# A minibinder against the Lon proteolytic domain

The binder covers a surface of strands, loops and adjoining helices on the proteolytic domain of Lon protease from Mycoplasma genitalium, where hydrophobic side chains lie among charged ones and exposed backbone. The 70-residue minibinder meets this surface with two helices and a C-terminal tail. All complexes described here are models, and every outcome is predicted from them rather than measured.

Target sequence: VSLPGIVNGMAYTPTGGDLLPIEVTHVAGKGELILTGNLKQTMRESANVALGYVKANAERFNINPSLFKKIDINIHVPGGGIPKDGPSAGAALVTAIISSLTGKKVDPTVAMTGEITLRGKVLVIGGVKEKTISAYRGGVTTIFMPEKNERYLDEVPKEIVDKLNIIFVKEYSDIYNKLFS

Starting binder: MKTLKEIVKEIDNILFEIKRALVDAIEYVDSLEDKDEELLDELEDELYEMFLAQQEHYRLFSEYIGDINF

Predicted structure:
Amino acid sequence: VSLPGIVNGMAYTPTGGDLLPIEVTHVAGKGELILTGNLKQTMRESANVALGYVKANAERFNINPSLFKKIDINIHVPGGGIPKDGPSAGAALVTAIISSLTGKKVDPTVAMTGEITLRGKVLVIGGVKEKTISAYRGGVTTIFMPEKNERYLDEVPKEIVDKLNIIFVKEYSDIYNKLFS
Amino acid sequence: MKTLKEIVKEIDNILFEIKRALVDAIEYVDSLEDKDEELLDELEDELYEMFLAQQEHYRLFSEYIGDINF
């Protein structure tokens, strides 16, 4: 589904990889961040970092910085019966927030993974094999992942890697430019 | 006396704490005016090794952990 605020995140489970949408909406409010979907501590911290990064760089993303005090932002990950955690949804969280606030949509065949710092670096992640295979099987054609992870792709079958457009990034702004410019 | 499930979860938590400390170190070094790019690369290599360790722990003990990880 192509709606603003929805971005495919890449996860893994005991049985393999999984694509999970990250859904962001906003409403008139007092600047609250509301997280739902059974998100545990590390993922909740990643959401705060992602919001902090977007706030610090709002003008670069064509977002009025004064907006944040006038809205509440809701971040939801479906599947509330299963706890979700880990830091590698940062890039997807940033993208979903930007998508919601600007109204710009993200193609549903795009997925991404990467831990985001407050300075906008995209850090190396784990589970590359499981995440890449599951994304491919789920119909993803384009994956954004940390540049550092390129050296670890030999774990993924070559026939799968060859069929994907894998875009390696060091900085979040590179993802923004590829998606929204 | 701790159960196996409790021990497995404790190990998982420690692995996350180590990863958080490495991210904190990366952010600190990256914030310096004369930041050491080689040290940043080495710290990110260590971060990746901790992801590998956590993935192996998860693979071995997934029935006790059960979380979906991003």

Each step mutates the baseline, the best binder so far, and its mutations carry forward only if it comes out ahead.

## The helical face

Step 1 combines E27T in helix 1 with G66V in the tail and comes out ahead in the prediction, becoming the baseline. Glu27 rests against target Thr117, which threonine only grazes, while position 66 remains marginally in touch with target Ile82. These contacts do not explain the gain.

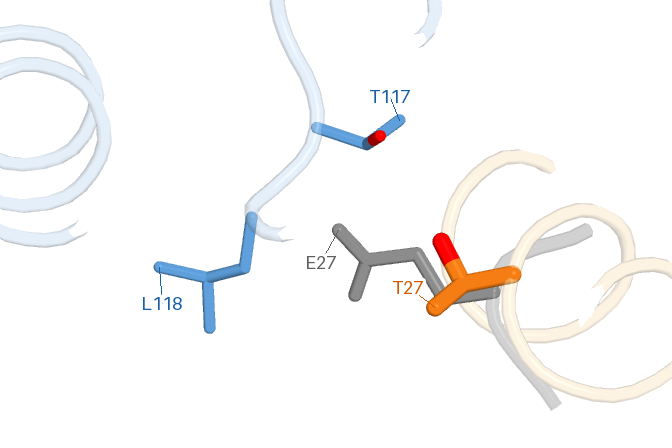
E27T beside target Thr117 and Leu118, with the old side chain gray, the new one orange and target residues blue. In every panel, a dashed line is a polar contact in that particular model; the text goes by what most predictions agree on, which may be fewer bonds.

Step 2, F51Y and Q55E in helix 2, comes out behind. Tyr51 keeps phenylalanine's packing against target Pro87, Ile125 and Gly126 and adds a hydrogen bond to target Glu115, while Glu55 gains one to the target's Gly127 backbone. The new bonds may not repay the cost of removing water from these groups.

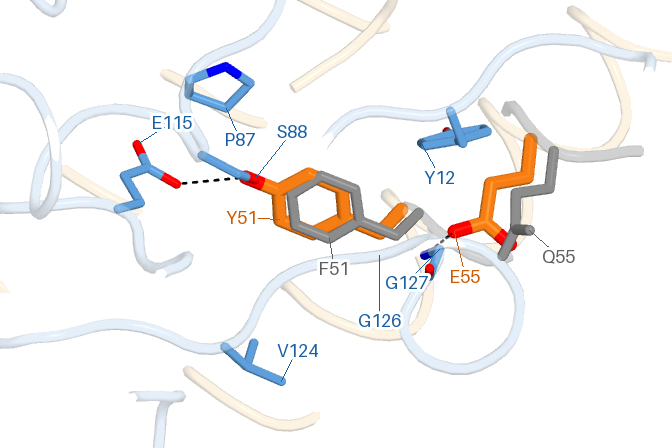
F51Y and Q55E near target Tyr12, Glu115 and Gly127.

With R20Y in helix 1 and Y48T and Q55Y in helix 2, step 3 falls far behind. In the baseline, Arg20 forms a salt bridge with target Glu45, Tyr48 lies against target Val124 and Tyr152, and Gln55 meets target Tyr12. The variant cannot be placed reliably, so its contacts are unknown.

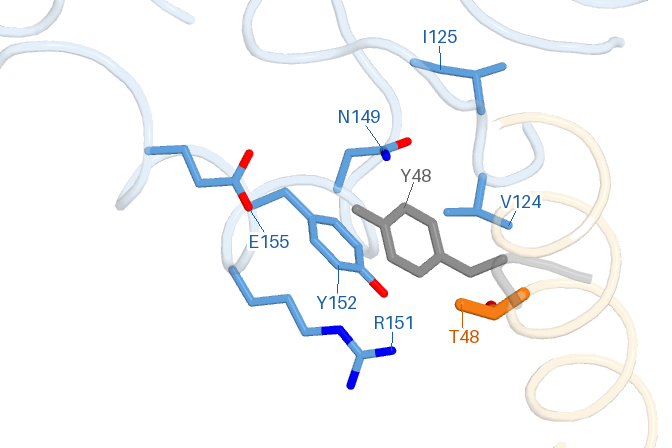
Y48T with target Val124 and Tyr152.

Step 4 puts K19F, R20K and I26V into helix 1 and also lands far behind. Beforehand, Lys19 skims target Pro87 and Ile26 contacts target Lys121 and Leu123; afterwards, no dependable arrangement emerges. Like step 3, it replaces binder Arg20, but neither step isolates that change.

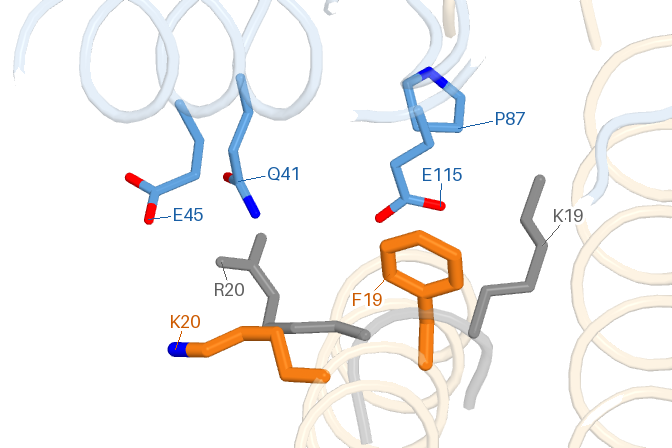
K19F and R20K near target Glu45, Pro87 and Glu115.

## The tail and the neighbouring helices

K19H in helix 1 and D67E in the tail put step 5 ahead in the prediction, and both are kept. His19 settles against target Pro87 and hydrogen-bonds to target Glu115. Glu67, like aspartate, pairs with target Lys40 while lying near the like-charged target Asp85. Histidine therefore seems the likelier contributor.

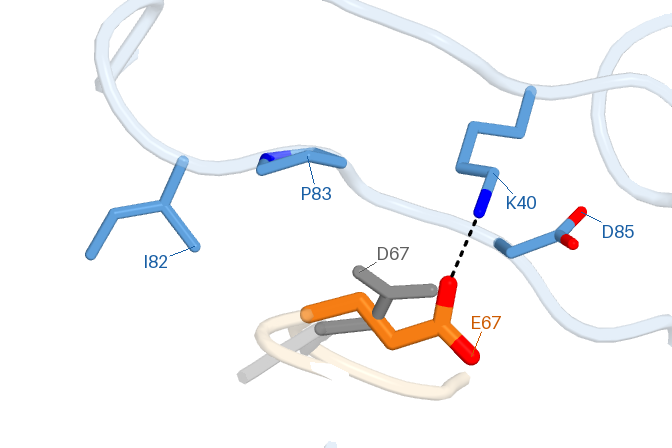
D67E with target Lys40, Pro83 and Asp85.

Step 6 makes D30A and D41G in the helices and F70N at the tail's end, and comes out behind. Phe70 fills a hydrophobic pocket that includes target Met10, Leu20, Met43 and Val77, whereas asparagine finds no lasting contact. Gly41 gives up salt bridges to target Lys148 and Arg151, and the binder shifts. Either loss could matter.

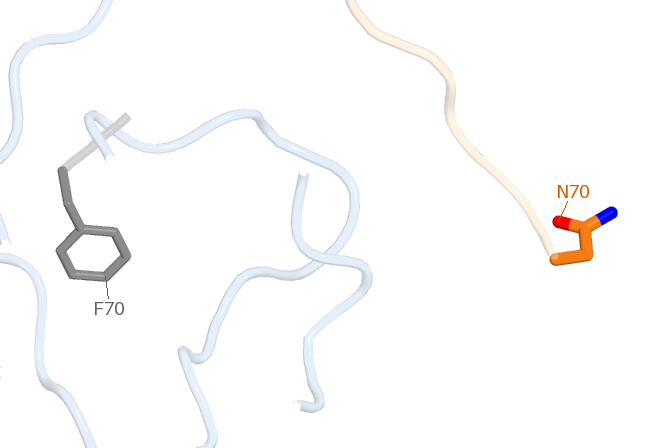
F70N, with the old binder laid onto the new pose.

Step 7, with F51L in helix 2 and S62P and Q-for-N replacement N69Q in the tail, moves ahead and becomes the baseline. Leu51 trades contact with target Pro87 for target Val124, perhaps fitting better there. Pro62 still meets target Pro14, and Gln69 retains the backbone hydrogen bond with target Tyr12.

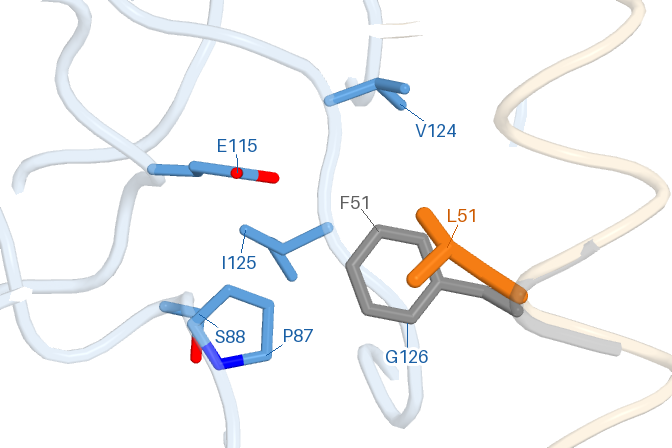
F51L among target Pro87, Val124, Ile125 and Gly126.

The prediction for step 8, L47V in helix 2 and P62I in the tail, is about level, so the baseline stands. The shorter Val47 holds target Val124 but releases target Leu123, which binder Ile26 now reaches, possibly compensating. Ile62 takes proline's place against target Pro14.

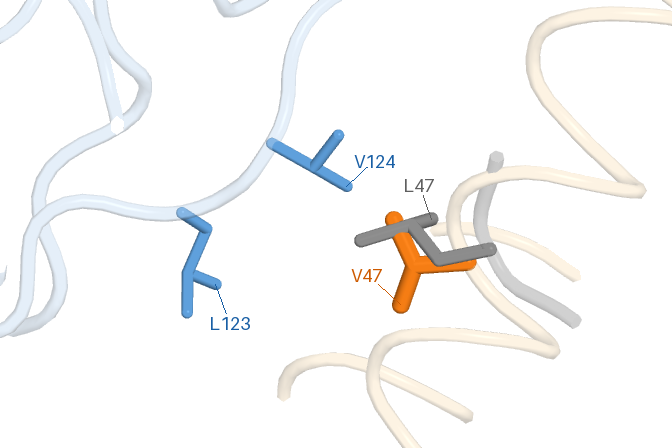
L47V beside target Leu123 and Val124.

Step 9 pairs H19K with F70S and comes out behind. Lys19 forms a salt bridge with target Glu115, and Ser70 hydrogen-bonds to the target backbone at Asp85, Gly86, Ser88 and Ala89. Most of phenylalanine's packing disappears, however. Together with step 6, this suggests that small polar residues cannot substitute for a ring filling the pocket.

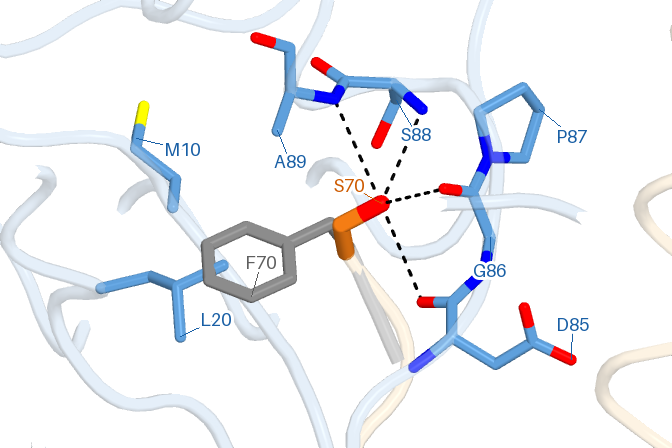
F70S with target Met10, Leu20, Asp85 and Ser88.

## Helix 2 and the target's Leu123–Gly126 segment

E44Y, L47W and Y48W leave step 10 far behind in the prediction. All the original residues lean on target Val124, and Glu44 also hydrogen-bonds to its backbone. The variant has no trustworthy placement, so crowding by the larger rings is only a plausible explanation.

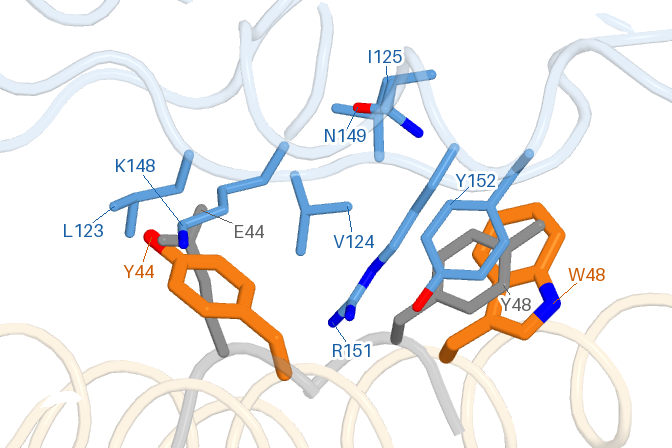
Y48W and E44Y around target Val124, Lys148 and Tyr152.

Step 11, L47Y with L51S, likewise comes out far behind. Tyr47 loses target Leu123, and Ser51 merely brushes target Gly126, where leucine covers target Val124 through Gly126. Binder Glu44 also loses its bond to the target backbone. A looser fit along this segment probably accounts for the drop.

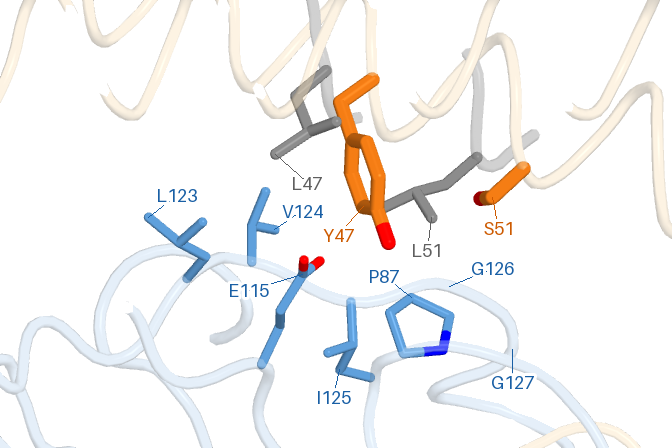
L47Y and L51S along target Leu123, Val124 and Gly126.

Step 12 introduces E44Q, L51H and Y58M and comes out ahead, so all are retained. His51 preserves leucine's packing and adds hydrogen bonds to the target backbone at Val124 and Gly126, which may make a compact polar ring well suited here. Gln44 keeps glutamate's bond to target Val124, and Met58 adds target Thr13 to contacts with target Tyr12 and Pro14. Their individual contributions are unresolved.

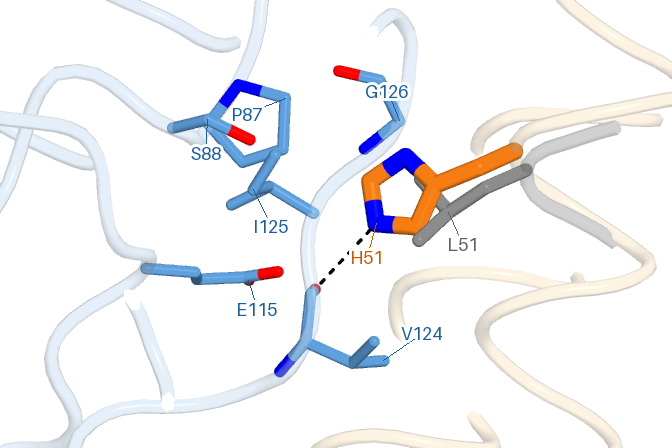
L51H against target Val124, Ile125 and Gly126.

In step 13, Y48F and the tail mutation P62M put the design behind. Phe48 still touches target Val124 and Tyr152, and Met62 target Pro14. Elsewhere, binder Asp41 and His51 lose hydrogen bonds to target Lys148 and Gly126 respectively, and binder Met58 leaves target Tyr12, suggesting an indirect effect on how helix 2 sits.

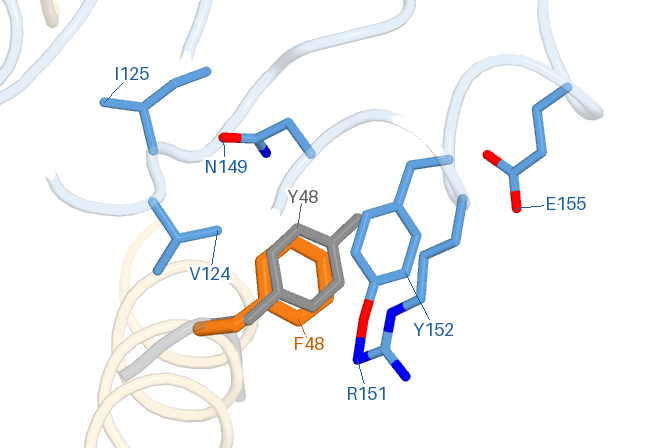
Y48F near target Val124 and Tyr152.

## The tail pocket and the interface rim

Step 14, H51N with F70Y, comes out roughly even and is not adopted. Tyr70 keeps nearly all the pocket contacts, missing target Met10. Asn51 stays against target Ile125 and Gly126 without histidine's hydrogen bonds, so those bonds may be dispensable.

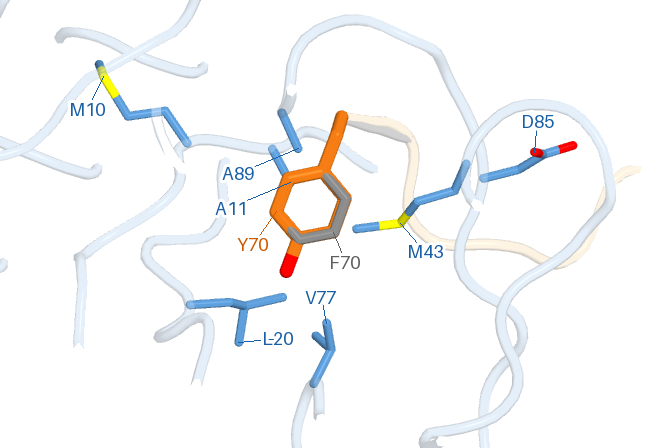
F70Y among target Met10, Leu20, Met43 and Val77.

Step 15 joins D30T in helix 1 to I68M and Q69E in the tail, and the prediction puts it far behind. Thr30 loses aspartate's salt bridge with target Lys121. Glu69 keeps its backbone bond to target Tyr12 but no longer packs there, while Met68 extends isoleucine's contacts to target Ala11 and Asp18. The losses may outweigh that wider reach, or flexible methionine may itself fit less well.

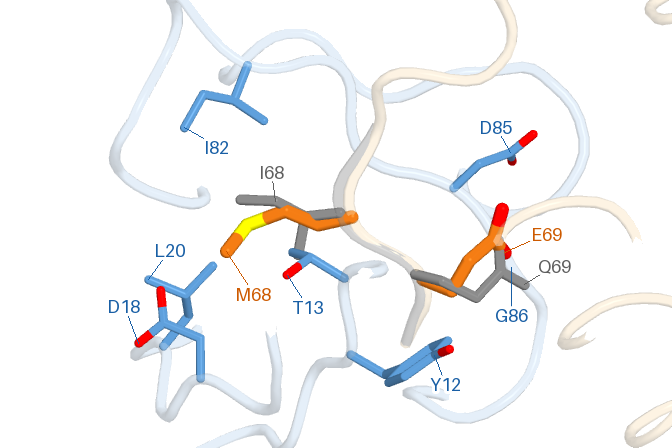
I68M and Q69E with target Tyr12, Asp18, Leu20 and Ile82.

F16Y and T27E in helix 1, with Q54K in helix 2, bring step 16 out ahead, and all are kept. Tyr16 stays on target Thr42 and adds a hydrogen bond to target Gln41. The restored Glu27 lies against target Thr117 and bonds to the target's Leu118 backbone, while binder Asp30 gains a salt bridge with target Arg119. Lys54, replacing an unengaged glutamine, hardly reaches target Tyr12, so helix 1 seems the likelier source of the gain.

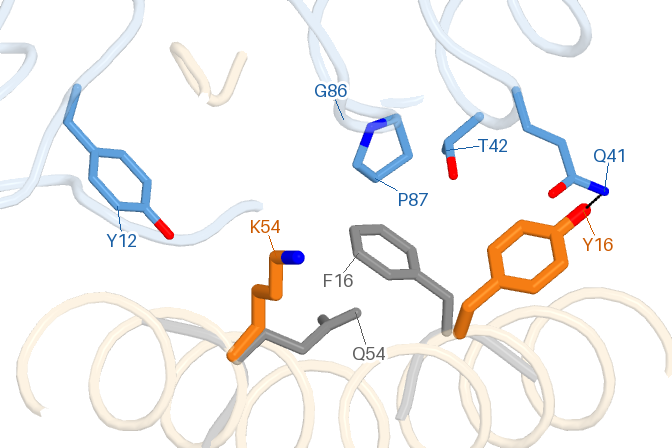
F16Y and Q54K near target Tyr12, Gln41 and Thr42.

## The interface as a whole

Step 16 yields the best design overall, far ahead of the start in the prediction and with a confidently modelled interface. It carries F16Y, K19H, E44Q, F51H, Q54K, Y58M, S62P, G66V, D67E and N69Q.

Final binder: MKTLKEIVKEIDNILYEIHRALVDAIEYVDSLEDKDEELLDELQDELYEMHLAKQEHMRLFPEYIVEIQF

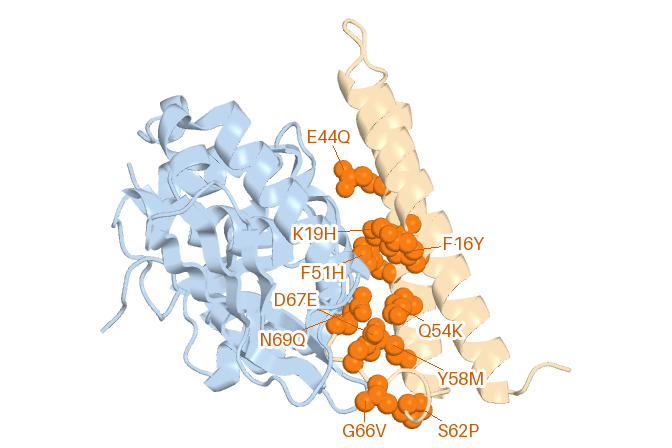
The final complex, with the target pale blue, the binder pale orange and side chains that differ from the start as orange spheres.

The predictions favor a tail whose residues 68 to 70 pair with the target backbone, with isoleucine at 68 and phenylalanine or tyrosine at 70 filling the hydrophobic pocket. In helix 2 they favor close coverage of target Leu123 through Gly126: glutamine or glutamate at 44 to bond with the backbone, a modest aliphatic residue at 47, tyrosine at 48 and a medium-sized side chain such as histidine or leucine at 51.

Around this core, the favored design places hydrogen-bonding rings at binder positions 16 and 19, and aspartates at 30, 41 and 45 opposite the target's lysines and arginines. Because mutations come in groups, these preferences remain inferences. The predictions argue against small polar residues at 70, bulky aromatics at 47, serine at 51 and removal of those salt bridges, and against sacrificing hydrophobic packing for extra hydrogen bonds.